The target is an ankyrin repeat domain-containing protein from Bacillales.

Target sequence: MQIDLVARIGTKDEFYNLFRDGDEKKLFEGLPLIFYAAANTNPEVRYEICNFLLDRNVDVKALNKENQSILHIILGQAEQDVRKLTDLCKRLIDKGADINVIDRRKTVALKSILAMKYTDAELAPLYDLWFSQPYVELNIRDKWGLTPIEFAKKFPYRDDVVKRMMTNV

Starting binder sequence: NILLAAIEFALQRFSDPDVRRALEQLRRALQSSSENSEDEQEIFEDFQEIVRDFMGPEMFAEELQR

The predicted pose of the binder on its target:
Amino acid sequence: MQIDLVARIGTKDEFYNLFRDGDEKKLFEGLPLIFYAAANTNPEVRYEICNFLLDRNVDVKALNKENQSILHIILGQAEQDVRKLTDLCKRLIDKGADINVIDRRKTVALKSILAMKYTDAELAPLYDLWFSQPYVELNIRDKWGLTPIEFAKKFPYRDDVVKRMMTNV
Amino acid sequence: NILLAAIEFALQRFSDPDVRRALEQLRRALQSSSENSEDEQEIFEDFQEIVRDFMGPEMFAEELQR
């Protein structure tokens, strides 16, 4: 089994058994290995492998064929530990990941945060991280004609983040 | 067509005008499709996105009342 597939669907032990120094710098269909780890559906494996690869100074700014950033991929996963997610996102942003990349559906990664099945209180650390950035793109309409604010307003449990977004327009 | 039936089922469940408009756009795109597999795959991915984003919030909001 190839290392890129093991990063995406494998266990921690399977990954470390196969991983060799330099694999973190290789490209697999144009993407570095951390992009495959970011797509692992098991959050503990995802965070462990992503953080391991970040310790090795890898490229976090690549875009996939759907024009998604690594933040789109990580934030699109259903199961999250918000504290570990926030820490990982901060590391990615510090290494140059752009929170404002617009994918082929005309969406920014923020939309994935707004769609998460966690309360505004639970997501507050992630909101703090996002809105501490110099610029947050709030004006792009997605494929369905909705800005991030308009999208968030569809949900009754998003009043806090809507208020926060409105003070940053 | 299984995807068409799924879209029509979703239209029976959603009342939000923007969600319904998105689903109706997908239905129209699918009905005008000439069986181009790339077009149908894109419609399917769009449909999955809508269902993921909007079907789950009603269930999640109900869980918060426990």

All structures and outcomes described here were computed, and none was measured.

The first variant, L26F/E42M/E49Q, changed binder residues on two helices. L26 had rested against the target's W144, while E42 formed a salt bridge with target K143 and E49 with R105 and K111. The combination was predicted to be neutral, so the starting design remained the baseline. F26 still met W144, M42 only grazed target R104, and Q49 lay against R105. Those salt bridges seemed dispensable, although the replacements may have offset one another.

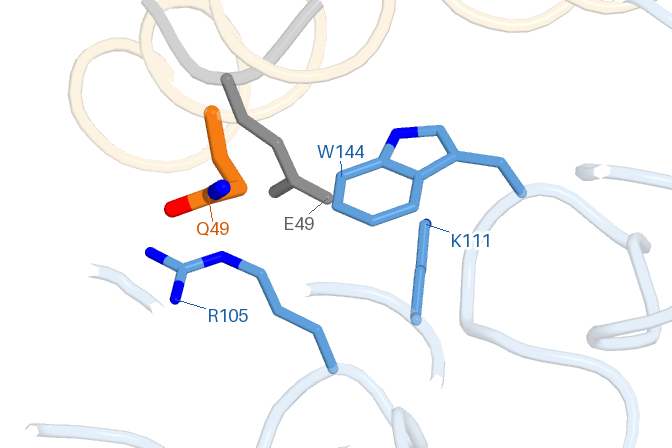
E49Q near target R105, K111 and W144, with the old side chain in gray, the new one in orange and target residues in blue. The close-ups each come from a single predicted structure, whose polar contacts are dashed; the description keeps to bonds found in a majority of the models.

F54M replaced a ring on the binder's third helix that sat against target F151, K154 and F155. Predicted affinity was lower, and F54 was retained. Methionine left all three partners for the target's W144, suggesting that a flexible chain filled this largely aromatic patch less well than a flat ring.

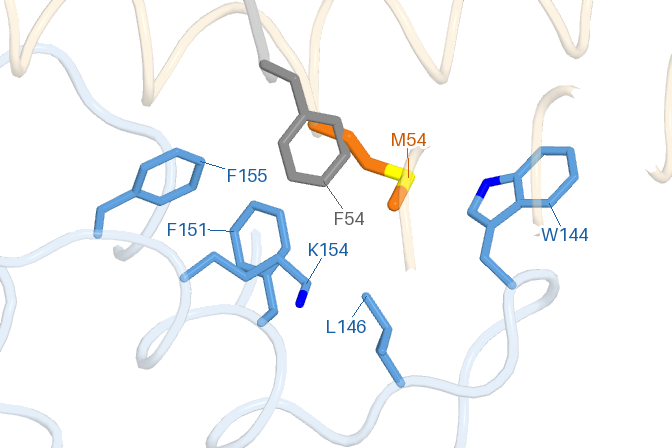
F54M with target W144, L146, F151, K154 and F155.

E49R reversed the binder charge that paired with target R105 and K111. Predicted affinity was essentially unchanged, as was the baseline. The arginine formed a salt bridge with target E66 but also lay against the positive R105. With both charges nearby on the target, attraction and repulsion may have balanced.

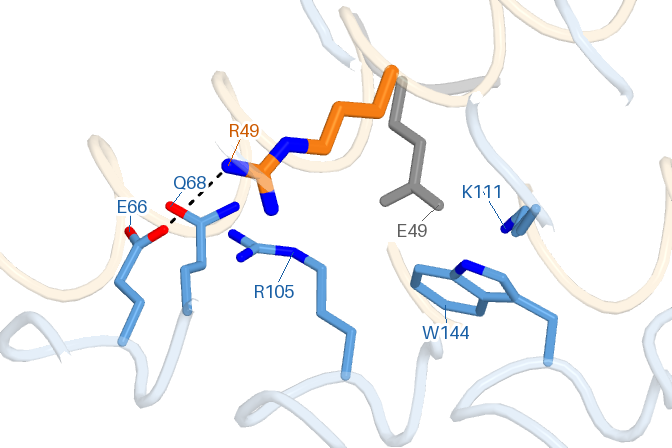
E49R with target E66, Q68, R105, K111 and W144.

E49N/R52M removed the same acid along with a binder arginine that only brushed target K117. The pair was expected to hurt and was dropped. N49 lay against target R105, and M52 found no lasting partner. Since other variants had tolerated losing the acid, asparagine's short reach or the missing arginine were likelier causes.

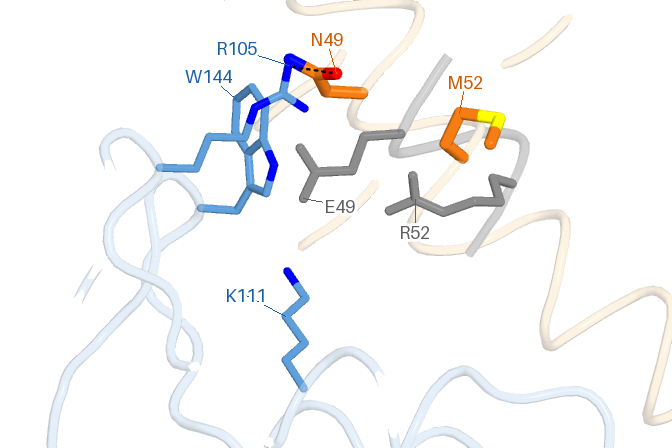
E49N/R52M with target R105, K111 and W144.

D18I/D53Y replaced two binder aspartates. D18, on the second helix, had touched target L146 and paired with K154; D53, on the third, had touched F151 and paired with K111. The predicted effect was neutral, and the baseline stood. I18 hardly reached K154, whereas Y53 contacted target K111, A115 and F151 and hydrogen-bonded to S112. A gain at one site may have masked a loss at the other.

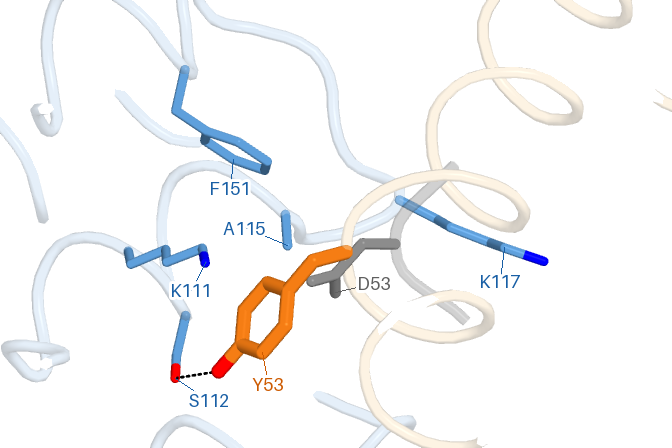
D53Y with target K111, S112, A115, K117 and F151.

D16Y altered a binder loop residue that lay against target K154 and formed a salt bridge with it. This was predicted to be strongly deleterious and was discarded. The complex could not be modelled reliably, so the tyrosine's contacts were unknown. The lost charge pair, the added bulk or a disturbed loop could each have been responsible.

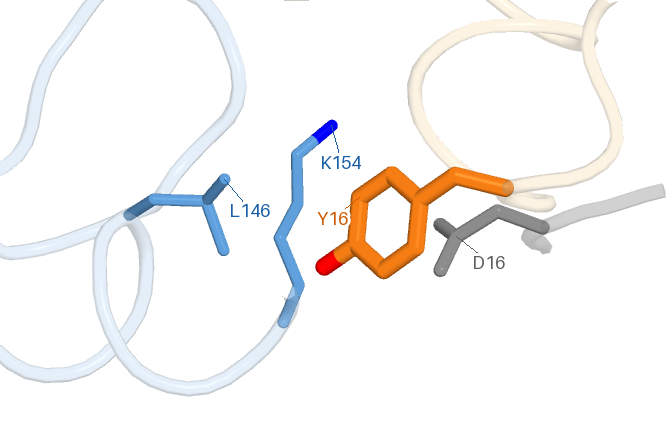
D16Y with target L146 and K154.

L26K/E49L/F60Y changed the binder's leucine against target W144, its glutamate beside R105 and K111, and its phenylalanine against K117, Y118, T119 and Y157. Predicted affinity was far lower, leaving the baseline in place. No dependable binding arrangement emerged, and the loss could not be traced to one replacement.

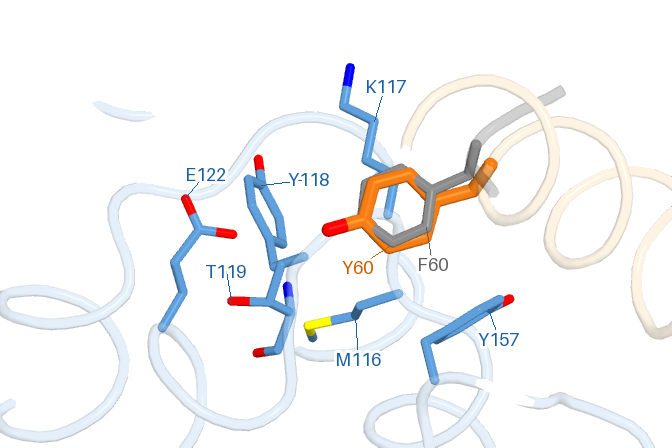
F60Y with target M116, K117, Y118, T119, E122 and Y157.

E49Y/F60L again replaced the binder's acid beside target R105 and K111 and its ring against the K117–T119 loop and Y157. The pair was predicted to be beneficial and became the baseline. Y49 lay against R105 and hydrogen-bonded to target Q68, while L60 kept all the phenylalanine's partners. Tyrosine plausibly suited the site by offering both a face for arginine and a polar tip, though neither replacement was tested alone.

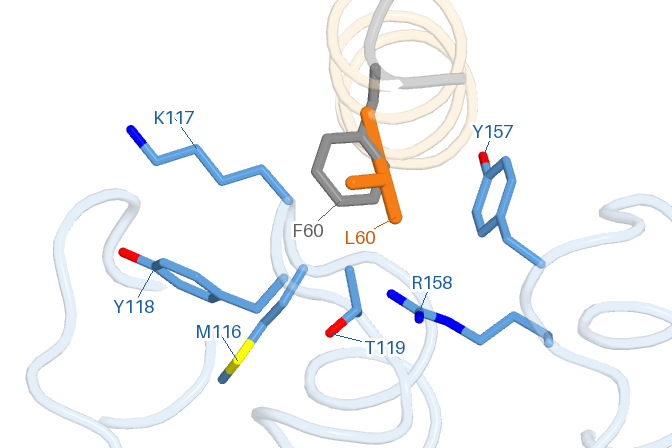
F60L with target M116, K117, Y118, T119, Y157 and R158.

P57V/L60R/A61L reworked the far end of the binder's third helix. P57 had contacted target A115 and F155, and Y157 through both packing and a backbone hydrogen bond. L60 had rested on K117–T119 and Y157, which A61 just reached. The set was expected to hurt and was not kept. V57 lost the hydrogen bond, and L61 leaned on Y157. R60 bonded to the backbone of target K117 and paired with E122 but left Y118, T119 and Y157, perhaps a poor trade for that packing.

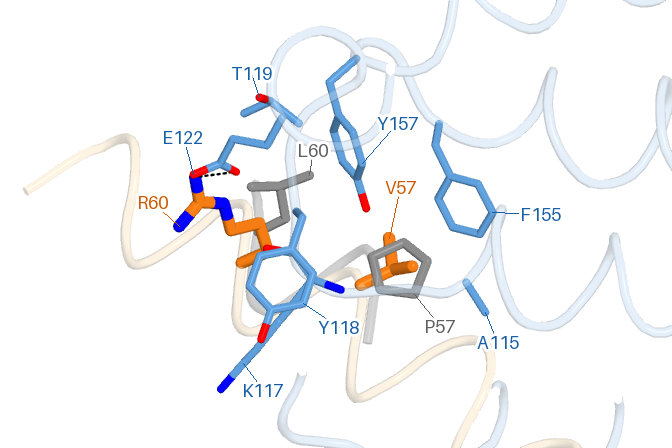
P57V/L60R with target A115, K117, Y118, T119, E122, F155 and Y157.

F54Y added a hydroxyl to the binder ring against target F151, K154 and F155. Predicted affinity was higher, and Y54 joined the baseline. Its partners were unchanged, so the contacts did not explain the gain. Taken with F54M, the result suggested a preference for an aromatic ring here.

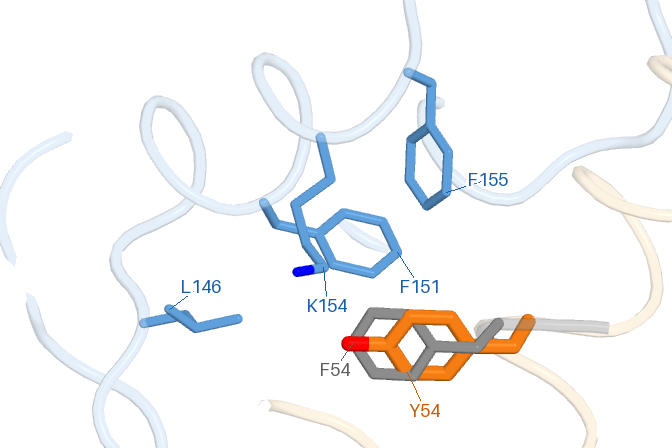
F54Y with target L146, F151, K154 and F155.

D53M replaced the binder acid that paired with target K111 and touched F151. It was predicted to be deleterious, so D53 stayed. Methionine lay against K111 and A115 without reaching F151, and binder Y49 lost its bond to target Q68. Aspartate and the earlier tyrosine both offered a polar group and contact with F151, either of which may have mattered.

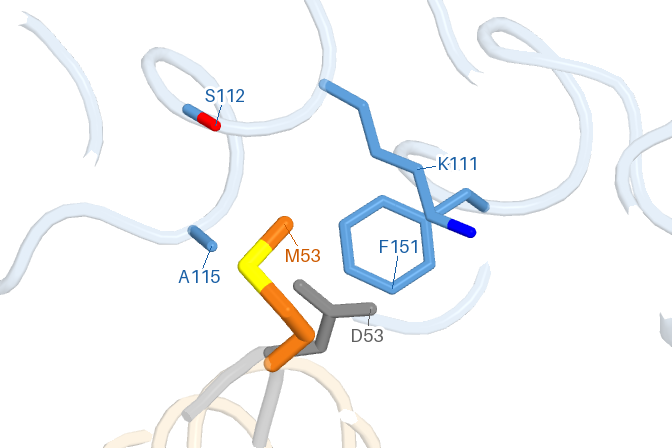
D53M with target K111, S112, A115 and F151.

Q48E/P57N changed a binder glutamine with no regular target partner and the proline against target A115, F155 and Y157. Predicted affinity was lower, and neither replacement was adopted. E48 stayed clear of the target. N57 hydrogen-bonded to the backbone of target L114 and kept F155, but lost A115 and the bond to Y157. Either that shift or the added charge could have been costly.

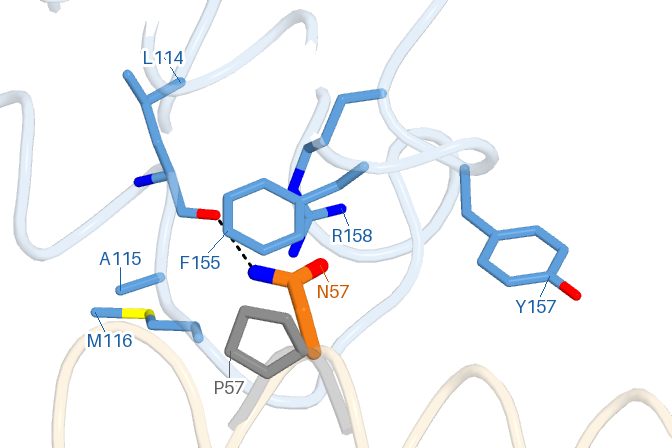
P57N with target L114, A115, M116, F155, Y157 and R158.

I43V/E45D/L60W involved three residues of the third helix. Binder I43 had no consistent target contact, E45 paired with target R104 near the like-charged E66, and L60 rested on K117–T119 and Y157. The variant was expected to hurt greatly and was set aside. V43 remained out of contact, D45 lost R104 while staying near E66, and W60 kept only K117 and Y157. Binder Y54 also left target F151 and K154, suggesting a wider disturbance.

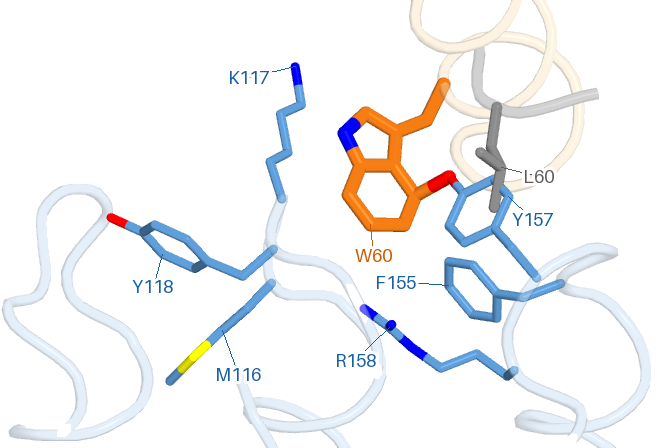
L60W with target M116, K117, Y118, F155, Y157 and R158, the old binder laid onto the new pose.

Q25M/E45D combined the same shortening of the acid beside target R104 with a change to a second-helix glutamine that skimmed K143 and W144. It was predicted to be deleterious, and the baseline held. The binder shifted, with M25 settling on W144, and lost its links from Y49 to target Q68 and from D53 to K111. D45 again missed R104 but stayed near E66, so the shorter acid may have kept the repulsion without the attraction.

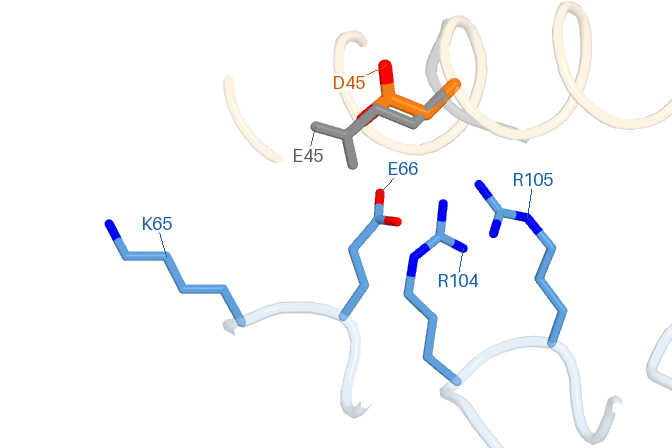
E45D with target K65, E66, R104 and R105.

E42W/D46V removed two binder acids facing basic target loops. E42 had formed salt bridges with target R104 and K143; D46 had paired with both and with R105, and also touched W144. Predicted affinity was much lower, and both acids were retained. No trustworthy pose was obtained. Because E42M had been tolerated in combination, losing D46 or adding tryptophan's bulk seemed likelier causes than losing the charge at 42 alone.

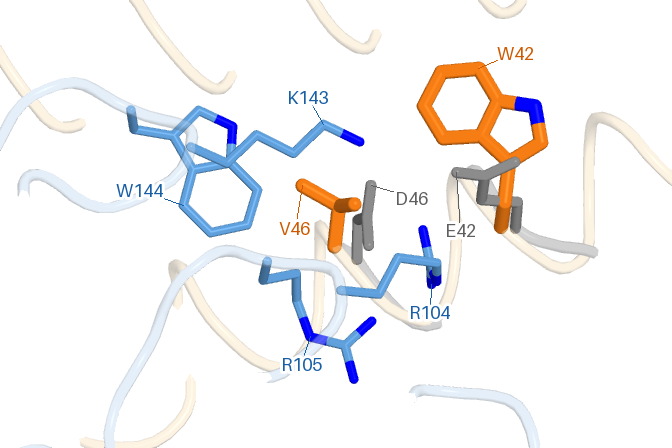
E42W/D46V with target R104, R105, K143 and W144, the variant laid onto the earlier design's pose.

F44A/P57N/L60W changed a binder phenylalanine with no sustained target contact, the proline against target A115, F155 and Y157, and the leucine against K117–T119 and Y157. The set was expected to help and became the baseline. A44 stayed off the interface. N57 hydrogen-bonded to Y157 and the backbone of A115 while touching A115, K117, F151 and F155, and W60 kept all the leucine's partners. Binder Y54 gained a hydrogen bond to target D142 but left K154 and F155, and D53 lost its salt bridge to K111. P57N and L60W had each appeared in a variant predicted to be weaker, so their value probably depended on the accompanying replacements.

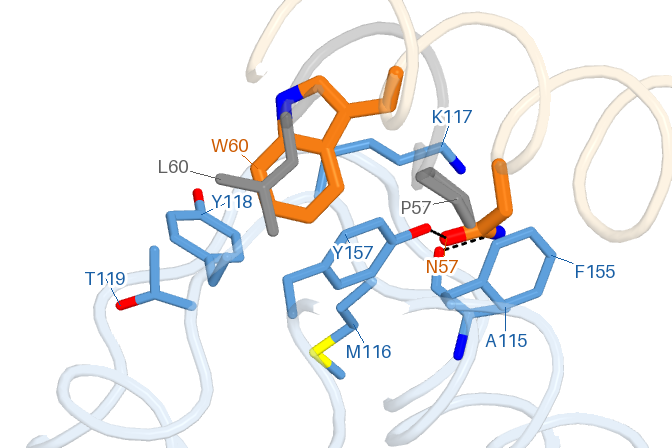
P57N/L60W with target A115, M116, K117, Y118, T119, F155 and Y157.

That variant was the best overall, with a confidently modelled interface and a predicted affinity far higher than the starting design's. Relative to the start, it carried F44A/E49Y/F54Y/P57N/F60W.

Final binder sequence: NILLAAIEFALQRFSDPDVRRALEQLRRALQSSSENSEDEQEIAEDFQYIVRDYMGNEMWAEELQR

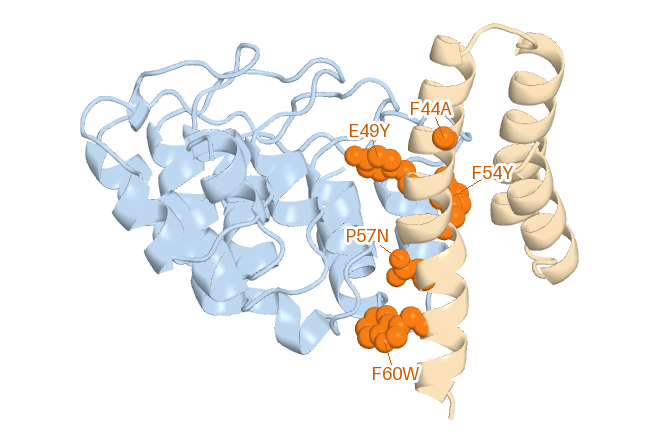
The whole final complex, with the target in pale blue, the binder in pale orange and side chains that differ from the start as orange spheres.

The predictions favored a binder whose third helix carried most of the interface, with acids toward the target's basic residues and rings against its aromatic ones. They supported keeping binder D46 beside target R105, K143 and W144, and D16 beside K154. Binder A22, Q25 and I50 covered W144 in the final model, though their individual importance was not established.

Tyrosine at binder position 54, near target F151, was the only replacement predicted to help on its own. Tyrosine also suited position 49, between target Q68 and R105, where an acid was unnecessary. Position 53 appeared to prefer a polar group. At 60, leucine or tryptophan appeared in the favored variants, in each case reaching target K117–T119 and Y157. Asparagine at 57 was favored only together with A44 and W60.

The predictions argued against tyrosine at binder position 16 and methionine at 53 or 54. Less certainly, since these came in combinations, they disfavored shortening E45, putting arginine at 60, or making both 42 and 46 hydrophobic.